# Tuning an antibody against a helix and its neighbouring loops

An arginine on a target loop, flanked by three light-chain side chains, marked one end of this binding site. At the other, the heavy chain lay against a short helix. The target was a pyridine nucleotide-disulphide oxidoreductase dimerisation domain-containing protein from Actinomycetes, and the binder was an antibody Fv.

Target sequence: MFTTPELGRVGLSETEALHAGYGIRIATMPVSAIPRARTVGQLDGAWKAVVERGTDRILGAALHGRGSSEVIAVIHMAMLGDVPYQQLRDAVITHPTMAEGLQLLFSDAFLAP

Starting antibody: VH: QVQLVQSGAEVKKPGSSVKVSCKASGGTFSTSTFSWVRQAPGQGLEWMGWILVSTGTTNYAQKFQGRVIITADESSNTAYMELNSLKSEDTAVYYCAKLEFVDKKITPDNSIAAMNIWGQGTMVTVSS VL: DIVLTQTPLSLPVSLGDQASISCRSSQSLLLDNGINYLHWYLQKPGQSPKLLIYKASNRLSGVPDRFSGSGSGTDFTLKISRVEAEDLGVYFCSQNAPSGRYTFGAGTKLELK

Predicted structure:
């Protein structure tokens, strides 16, 4: 079995955001929580995002797993537009897709208080 | 023992630019955030912006957006602040400051990095 | 940007007096993690600023216990229980919430009568 897990990364890591003086919340979700990942049986990986307290802007994300290099572009565009995380949580994203997982990532289930 | 040593005083003409250096010794430069703060004679402190060295990410105060450029050079452990299109009101002491975690226990939900280490300041005088 | 209004701008004291300095913020500095992102600095004549109090009420290591910070949301106070000569200088409040962008109050000069 030879696979290199896809990695999509943008913005600041948790440590980087803390070093820059931000107050932050962390979202962490296993890829196995995503319906499309379960349907295709590709469950390896995890998604992590860093949210700024007070503004609810996304400061960064690291996505490991199937389709991550494509899904990261959605987060990147949200960051360029200063879109708060709730708009991704509440968006109606096409089902089933890997990008649909962004709704779950930013839900209360995976975004720590 | 982190120390920040800044470049010397400068006298500049209106319309020119100045680039102030801030050399760090001690600590880890590559994971550091450096902030620049200025103080006009007899006035308060004014934050200009910061740079996170590891990513090159900057954050500038709105007042200085478009005129300030903050950079870092890992090979020399030096942060820089460049201010363009100088005016007489830019006459000030310019400080660099390094952000450090001030909490004993670092946790993602409540830790803070603050401007705890300051350089000695660099006087920049803008006059005709 | 968040405006910090300090009062008074000048505070004449005798050594041994109690001193009280106010900082009022144009927006709440209390974020959803229960933390106030307000800090206090002292700048002695001819010196760089020094951090005294972080997160409204926490003394930095080495700061004497005669310094205390209090307040929450938009109203904050720094108190010095018994002023000593080494306490003279200009006190600044500062904030870095929510955007990681700092602002400072105009300063309060603590000086001898």
């Amino acid at each position: 079995m030879f696979t290199t897990p896809e990695l999509g990364r943008v913005g600041l890591s948790e440590t980087e955001a803390l070093h820059a003086g931000y107050g932050i919340r962390i979202a962490t979700m296993p890829v196995s929580a995503i319906p499309r990942a379960r349907t295709v049986g590709q469950l390896d990986g995890a998604w992590k995002a860093v949210v700024e307290r007070g503004t609810d802007r996304i400061l960064g994300a690291a996505l490991h797993g199937r389709g991550s290099s494509e899904v990261i572009a959605v987060i990147h565009m949200a960051m360029l537009g200063d879109v708060p995380y709730q708009q991704l949580r509440d968006a109606v994203i096409t089902h089933p897709t890997m990008a649909e997982g962004l709704q779950l990532l930013f839900s209360d289930a995976f975004l720590a208080p | 023992q982190v120390q920040l040593v800044q470049s010397g005083a400068e006298v500049k003409k209106p319309g020119s630019s100045v680039k102030v250096s801030c050399k760090a010794s001690g600590g880890t430069f590559s994971t550091s955030t450096f902030s620049w703060v200025r103080q006009a004679p007899g006035q308060g402190l004014e934050w200009m912006g910061w740079i996170l060295v590891s990513t090159g990410t900057t954050n500038y105060a709105q007042k200085f957006q478009g005129r300030v450029i903050i950079t870092a050079d890992e090979s020399s452990n030096t942060a820089y602040m460049e201010l363009n299109s100088l005016k007489s009101e830019d006459t000030a002491v310019y400080y660099c400051a390094k952000l450090e975690f001030v909490d004993k226990k670092i946790t993602p939900d409540n830790s803070i990095a603050a401007m705890n280490i300051w350089g000695q300041g660099t006087m920049v005088t803008v006059s005709s | 940007d968040i405006v910090l209004t300090q009062t008074p701008l000048s505070l004449p004291v005798s050594l041994g007096d109690q001193a009280s300095i106010s900082c009022r913020s144009s927006q709440s500095l209390l974020l959803d993690n229960g933390i106030n992102y307000l800090h206090w600095y002292l700048q002695k004549p001819g010196q760089s600023p020094k951090l005294l109090i972080y997160k409204a009420s926490n003394r930095l290591s080495g700061v004497p216990d005669r310094f205390s910070g209090s307040g929450s949301g938009t109203d904050f106070t720094l108190k010095i229980s018994r002023v000593e000569a080494e306490d003279l200088g200009v006190y600044f409040c500062s904030q870095n919430a929510p955007s990681g962008r700092y602002t400072f109050g105009a300063g309060t000069k603590l000086e001898l009568k």

All structures and effects on binding were computed, not measured. Numbering runs sequentially along each chain, and antibody residues are labelled heavy-chain or light-chain. Each variant was made from, and compared with, the best design so far, called the parent sequence.

## 1. Light-chain Leu31 to Arg

Light-chain Leu31, in CDR-L1, rested against target Arg53. With arginine here, predicted affinity was lower, and the substitution was dropped. No reliable binding pose emerged. Placing a positive charge beside the target's own arginine probably traded useful packing for repulsion.

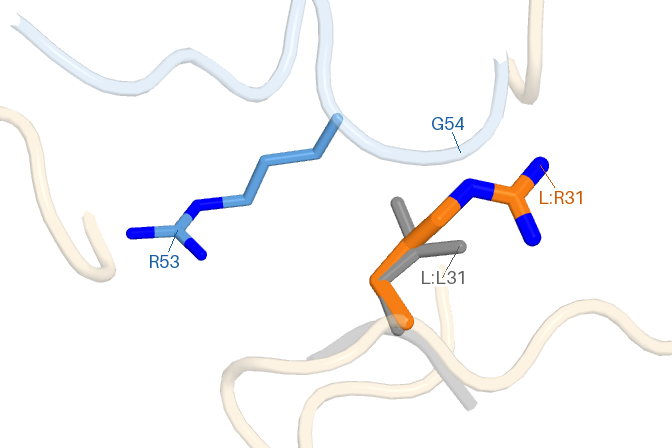
Light-chain Leu31 to Arg near target Arg53 and Gly54, with the old side chain gray, the new one orange and target residues blue. Here and below, any dashes link polar atoms that lie close in one sampled model; the description keeps to bonds found in a majority of the models.

## 2. Heavy-chain Thr55 to Glu and light-chain Asn96 to Pro

Heavy-chain Thr55 lay against target Glu16, while light-chain Asn96 hydrogen-bonded to the backbone of target Gly21. The variant was expected to be a much weaker binder and was set aside. Its placement on the target was uncertain. Glutamate could have repelled Glu16, and proline cannot donate a hydrogen bond, but the two effects could not be separated.

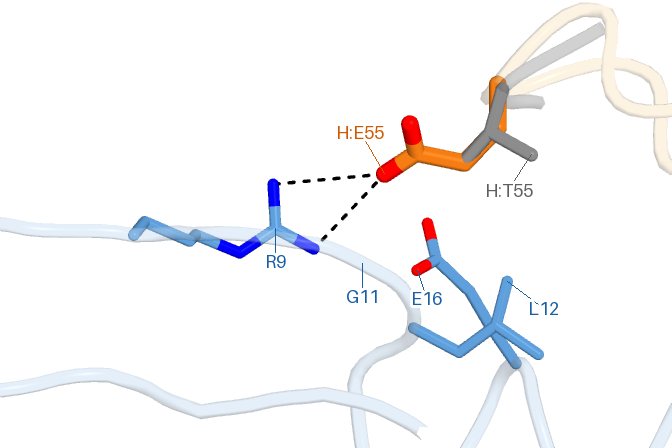
Heavy-chain Thr55 to Glu, with target Arg9, Gly11, Leu12 and Glu16.

## 3. Heavy-chain Leu52 to His and light-chain Asp32 to Trp

Heavy-chain Leu52 contacted target Glu16, and light-chain Asp32 formed a salt bridge with target Arg53. Together the substitutions were predicted to diminish binding sharply, so neither was kept. No dependable complex was obtained. Tryptophan removed the charge that paired with Arg53, and histidine may have fitted poorly against the helix; either could have been responsible.

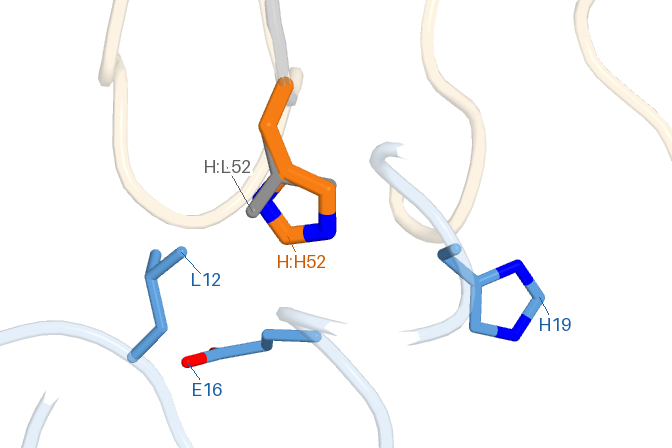
Heavy-chain Leu52 to His, overlaid on the parent pose, with target Leu12, Glu16 and His19.

## 4. Light-chain Asn33 to Glu

Light-chain Asn33 also lay against target Arg53. Glutamate was predicted to be strongly deleterious and was rejected. The variant had no well-defined pose, so contacts could not explain the result. An acid near an arginine looks attractive, but light-chain Asp32 already supplied one, and a second may have crowded the loop with negative charge.

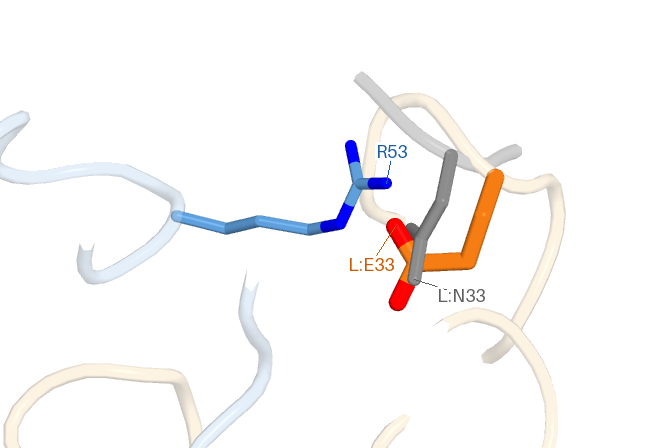
Light-chain Asn33 to Glu beside target Arg53.

## 5. Heavy-chain Thr55 to Lys

Heavy-chain Thr55, in CDR-H2, touched target Glu16 without offering it a charge. Lysine was expected to enhance affinity, and this variant became the parent sequence.

The lysine kept the packing, formed a salt bridge with Glu16 and hydrogen-bonded to the backbone of target Gly11. Heavy-chain Ser54 also gained a hydrogen bond to Glu16. A long, flexible side chain with a positive tip apparently suited this spot, where it could reach both an acid and exposed backbone.

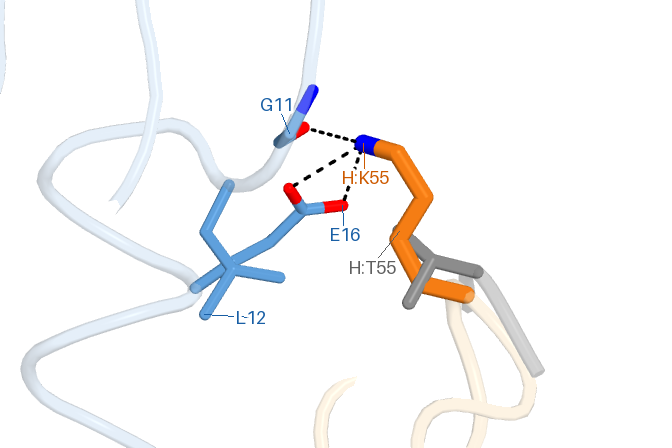
Heavy-chain Thr55 to Lys, with target Gly11, Leu12 and Glu16.

## 6. Light-chain Tyr37 to Ser

Light-chain Tyr37 covered target Gly23. Predicted affinity was far lower with serine, and the tyrosine stayed. The antibody could no longer be placed with confidence. Glycine leaves its backbone open to a broad aromatic ring, and serine was probably too short to supply that surface.

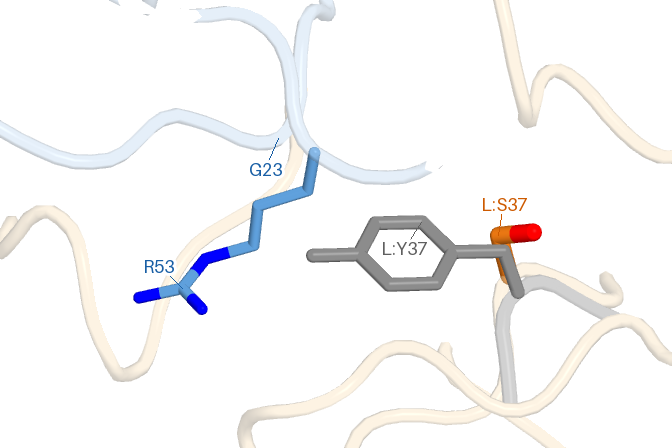
Light-chain Tyr37 to Ser, with target Gly23 and Arg53.

## 7. Heavy-chain Phe101 to Leu and light-chain Pro98 to Gln

Heavy-chain Phe101, in CDR-H3, sat against target Leu18 and His19, and light-chain Pro98 against target Gly54 and Thr55. The variant was expected to be a stronger binder, and both substitutions entered the parent sequence.

Leucine preserved the contacts with Leu18 and His19, whereas glutamine only grazed target Glu52. Heavy-chain Thr31 lost its backbone hydrogen bond to His19, and light-chain Leu31 lost its packing on Arg53. These contacts did not explain the gain, and neither substitution could be credited alone.

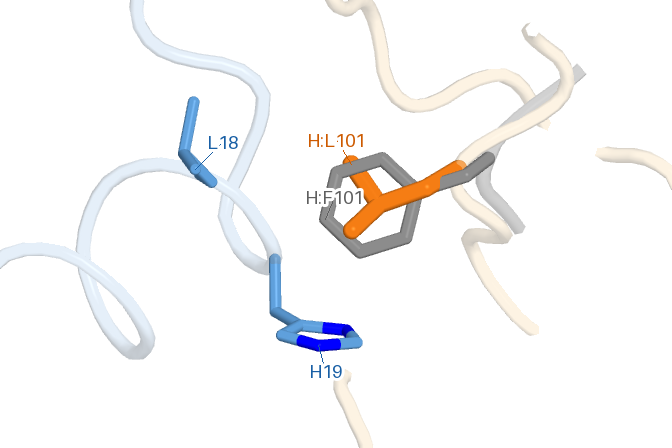
Heavy-chain Phe101 to Leu, with target Leu18 and His19.

## 8. Heavy-chain Thr33 to Trp

Heavy-chain Thr33, in CDR-H1, hydrogen-bonded to the backbone of target His19 and touched Ala20. Tryptophan was expected to reduce affinity greatly and was not retained.

The ring spread over target Leu12, Glu16, His19 and Ala20, and light-chain Tyr102 gained a hydrogen bond to the Ala20 backbone. However, the threonine's hydrogen bond disappeared, as did that between heavy-chain Ser54 and Glu16. Broader contact seemingly could not compensate for well-placed polar interactions.

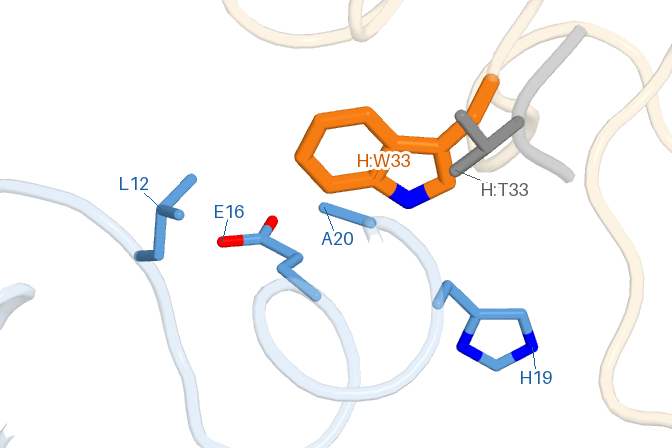
Heavy-chain Thr33 to Trp, with target Leu12, Glu16, His19 and Ala20.

## 9. Light-chain Ser99 to Gly

Light-chain Ser99, in CDR-L3, bonded to target Glu52 through its own backbone. Glycine was predicted to be neutral, leaving the parent sequence unchanged. The hydrogen bond survived, and light-chain Leu31 regained contact with Arg53. The serine side chain therefore appeared to contribute little.

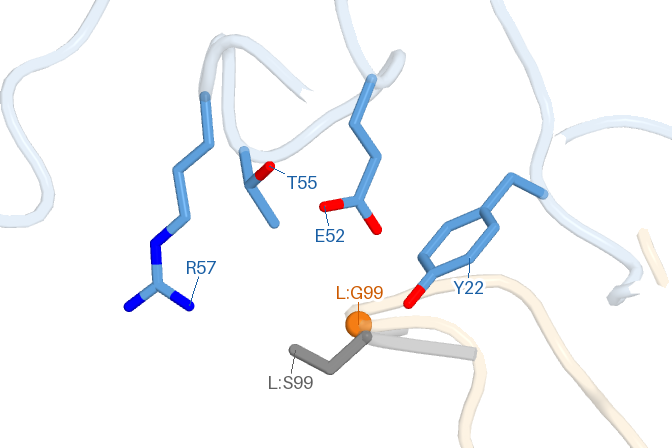
Light-chain Ser99 to Gly, with target Tyr22, Glu52, Thr55 and Arg57.

## 10. Heavy-chain Leu52 to Lys

Heavy-chain Leu52 lay against target Glu16, which was now paired with heavy-chain Lys55. A second lysine was predicted to diminish binding severely and was discarded. No trustworthy pose was found. The position may have needed leucine's compact, nonpolar shape more than another charge near an acid that already had a partner.

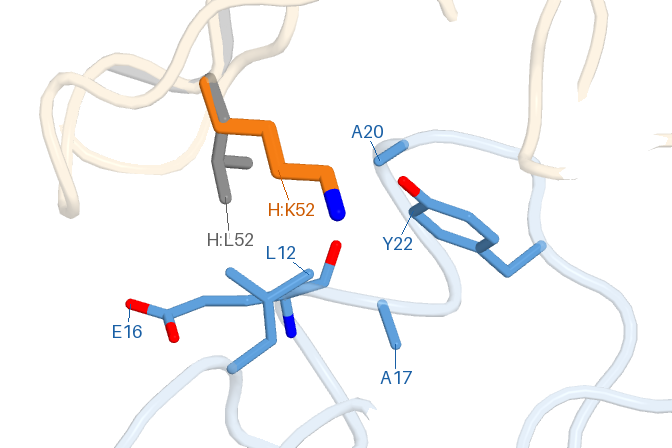
Heavy-chain Leu52 to Lys, overlaid on the parent pose, with target Leu12, Glu16, Ala17, Ala20 and Tyr22.

## 11. Heavy-chain Thr107 to Ile

Heavy-chain Thr107, in CDR-H3, only brushed target Leu18. The isoleucine variant was expected to be a weaker binder, so threonine remained.

Isoleucine made no consistent target contact. Heavy-chain Asp109 gained a salt bridge with Arg53, but heavy-chain Pro108 lost its packing against target Ile24 and Ile26. The cost probably arose indirectly, through a change in how the loop sat.

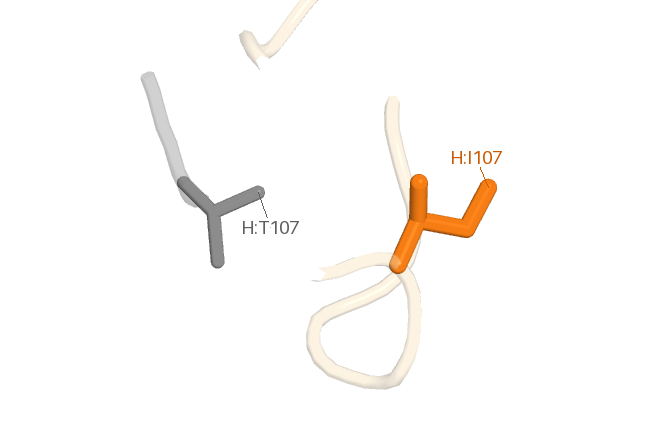
Heavy-chain Thr107 to Ile, with the parent overlaid on the new pose and no target residue near enough to draw.

## 12. Heavy-chain Leu52 to Gly

This substitution removed the side chain that heavy-chain Leu52 laid against target Glu16. It was predicted to be highly deleterious and was not adopted.

The pose shifted, leaving the glycine in faint contact with target Gly21. Heavy-chain Thr33 lost its hydrogen bond to His19, heavy-chain Lys55 its salt bridge with Glu16, and heavy-chain Pro108 its contact with target Glu14. Along with the histidine and lysine variants, this suggested that leucine's shape helped seat the heavy chain on the helix.

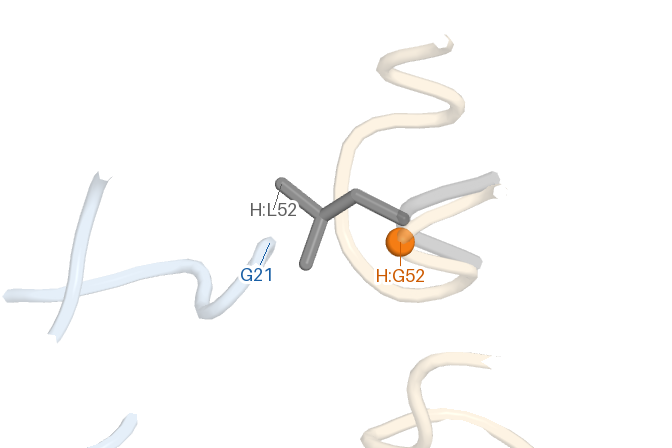
Heavy-chain Leu52 to Gly near target Gly21, with the parent overlaid on the new pose.

## 13. Light-chain Asn96 to Thr and Gly100 to Met

Light-chain Asn96 hydrogen-bonded to the target Gly21 backbone, while light-chain Gly100 lightly touched target Ala20, Tyr22 and Glu52. Predicted affinity was much lower for the pair, and both were abandoned. The binding mode was unresolved. Threonine may have been too short to reach Gly21, or methionine too bulky for a space occupied by glycine.

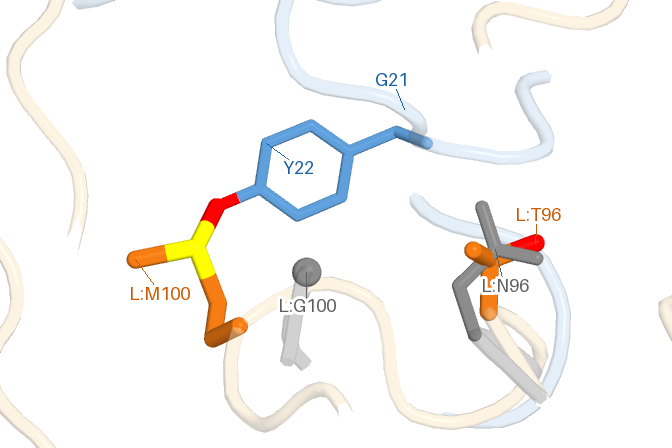
Light-chain Gly100 to Met and Asn96 to Thr, with target Gly21 and Tyr22.

## 14. Heavy-chain Leu101 to Arg and light-chain Asp32 to Asn

Heavy-chain Leu101 contacted target Leu18 and His19, and light-chain Asp32 paired with target Arg53. The combination was expected to reduce affinity markedly, and the parent sequence stood. No convincing pose resulted. The variant both put a charge on a largely nonpolar contact and neutralised a salt-bridge partner, so the cost could not be assigned to either.

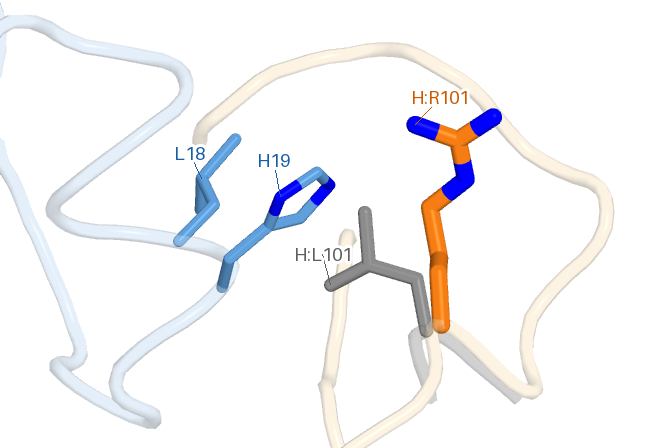
Heavy-chain Leu101 to Arg, with target Leu18 and His19.

## 15. Heavy-chain Leu101 to Asn

Here heavy-chain Leu101, the partner of target Leu18 and His19, was changed alone. Asparagine was predicted to diminish binding and was passed over. Although similar to leucine in size, it held no lasting contact with the target. Phenylalanine and leucine had both packed here, which pointed to a preference for hydrophobic side chains.

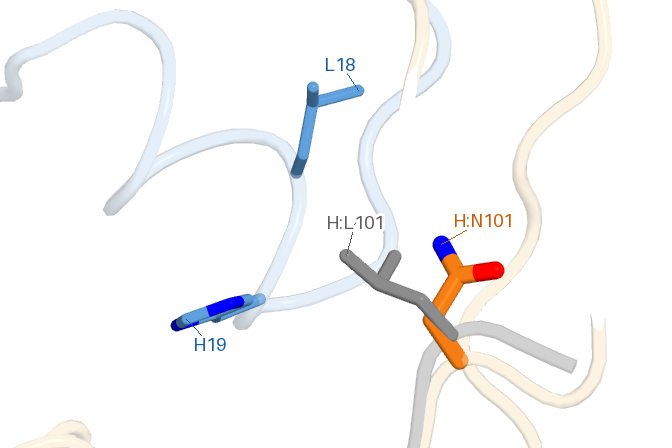
Heavy-chain Leu101 to Asn, with target Leu18 and His19.

## 16. Light-chain Ser99 to Arg

Light-chain Ser99 engaged target Glu52 through a backbone hydrogen bond. Arginine was predicted to boost binding, and the variant became the parent sequence.

The backbone bond persisted, and the new side chain formed a salt bridge with target Asp82, despite lying near the like charge of target Arg57. Light-chain Leu31 regained contact with Arg53, while heavy-chain Pro108 lost contact with Ile26. Because the neutral glycine variant had also restored the Leu31 contact, the salt bridge was the likelier source of the gain.

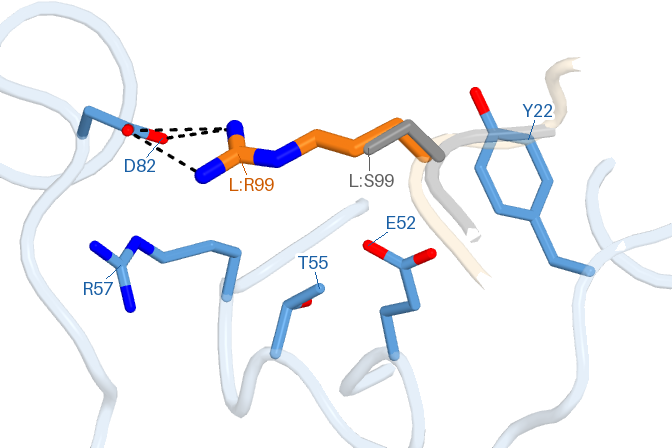
Light-chain Ser99 to Arg, with target Tyr22, Glu52, Thr55, Arg57 and Asp82.

## 17. Heavy-chain Leu99 to Gly

Heavy-chain Leu99, in CDR-H3, rested on target Ala20. With glycine, the antibody was expected to be a far weaker binder, and leucine was kept. The complex could not be modelled reliably. Removing the side chain probably left a cavity over the small alanine and may have loosened the loop.

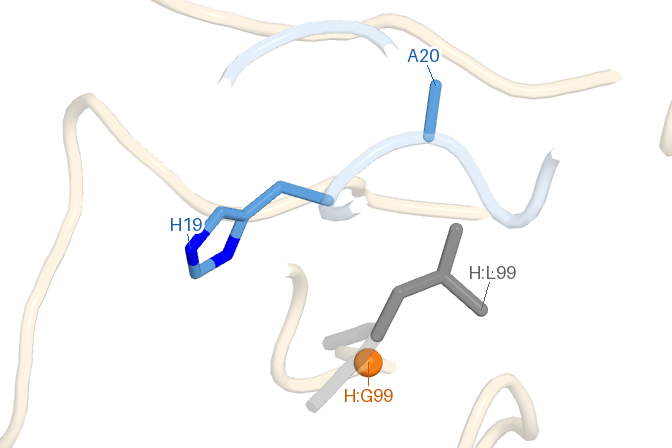
Heavy-chain Leu99 to Gly, overlaid on the parent pose, with target His19 and Ala20.

## The resulting design

The best design was variant 16, which carried heavy-chain Thr55 to Lys and Phe101 to Leu, and light-chain Pro98 to Gln and Ser99 to Arg. Its interface was modelled with confidence, and its predicted affinity was far higher than that of the starting antibody.

Final antibody: VH: QVQLVQSGAEVKKPGSSVKVSCKASGGTFSTSTFSWVRQAPGQGLEWMGWILVSKGTTNYAQKFQGRVIITADESSNTAYMELNSLKSEDTAVYYCAKLELVDKKITPDNSIAAMNIWGQGTMVTVSS VL: DIVLTQTPLSLPVSLGDQASISCRSSQSLLLDNGINYLHWYLQKPGQSPKLLIYKASNRLSGVPDRFSGSGSGTDFTLKISRVEAEDLGVYFCSQNAQRGRYTFGAGTKLELK

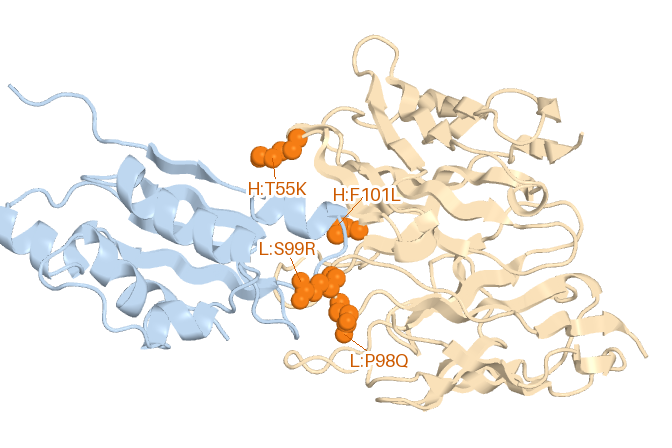
The final complex, with the target pale blue, the antibody pale orange and the side chains that differ from the start as orange spheres.

## What this target wants from a binder

Along the target helix, the predictions favored close hydrophobic packing: heavy-chain Leu52 against Glu16, heavy-chain Leu99 on Ala20, and heavy-chain Leu101 on Leu18 and His19. They also favored the small hydrogen-bonding heavy-chain Thr33 at the His19 backbone and the aromatic light-chain Tyr37 over Gly23. Heavy-chain Trp50 covered target Ala20 and Tyr22 but was never varied.

Long basic side chains were favored where they reached an available target acid, as heavy-chain Lys55 did with Glu16 and light-chain Arg99 with Asp82. Around target Arg53, the preferred light-chain arrangement remained nonpolar Leu31, acidic Asp32 and neutral Asn33. The case for keeping light-chain Asp32, and light-chain Asn96 at the Gly21 backbone, rested only on paired substitutions.

The predictions argued against stripping away packing side chains, adding bulk at heavy-chain position 33 and making heavy-chain position 107 more hydrophobic. They also argued against choosing a charge merely because its opposite lay nearby, as at heavy-chain position 52 and light-chain position 33.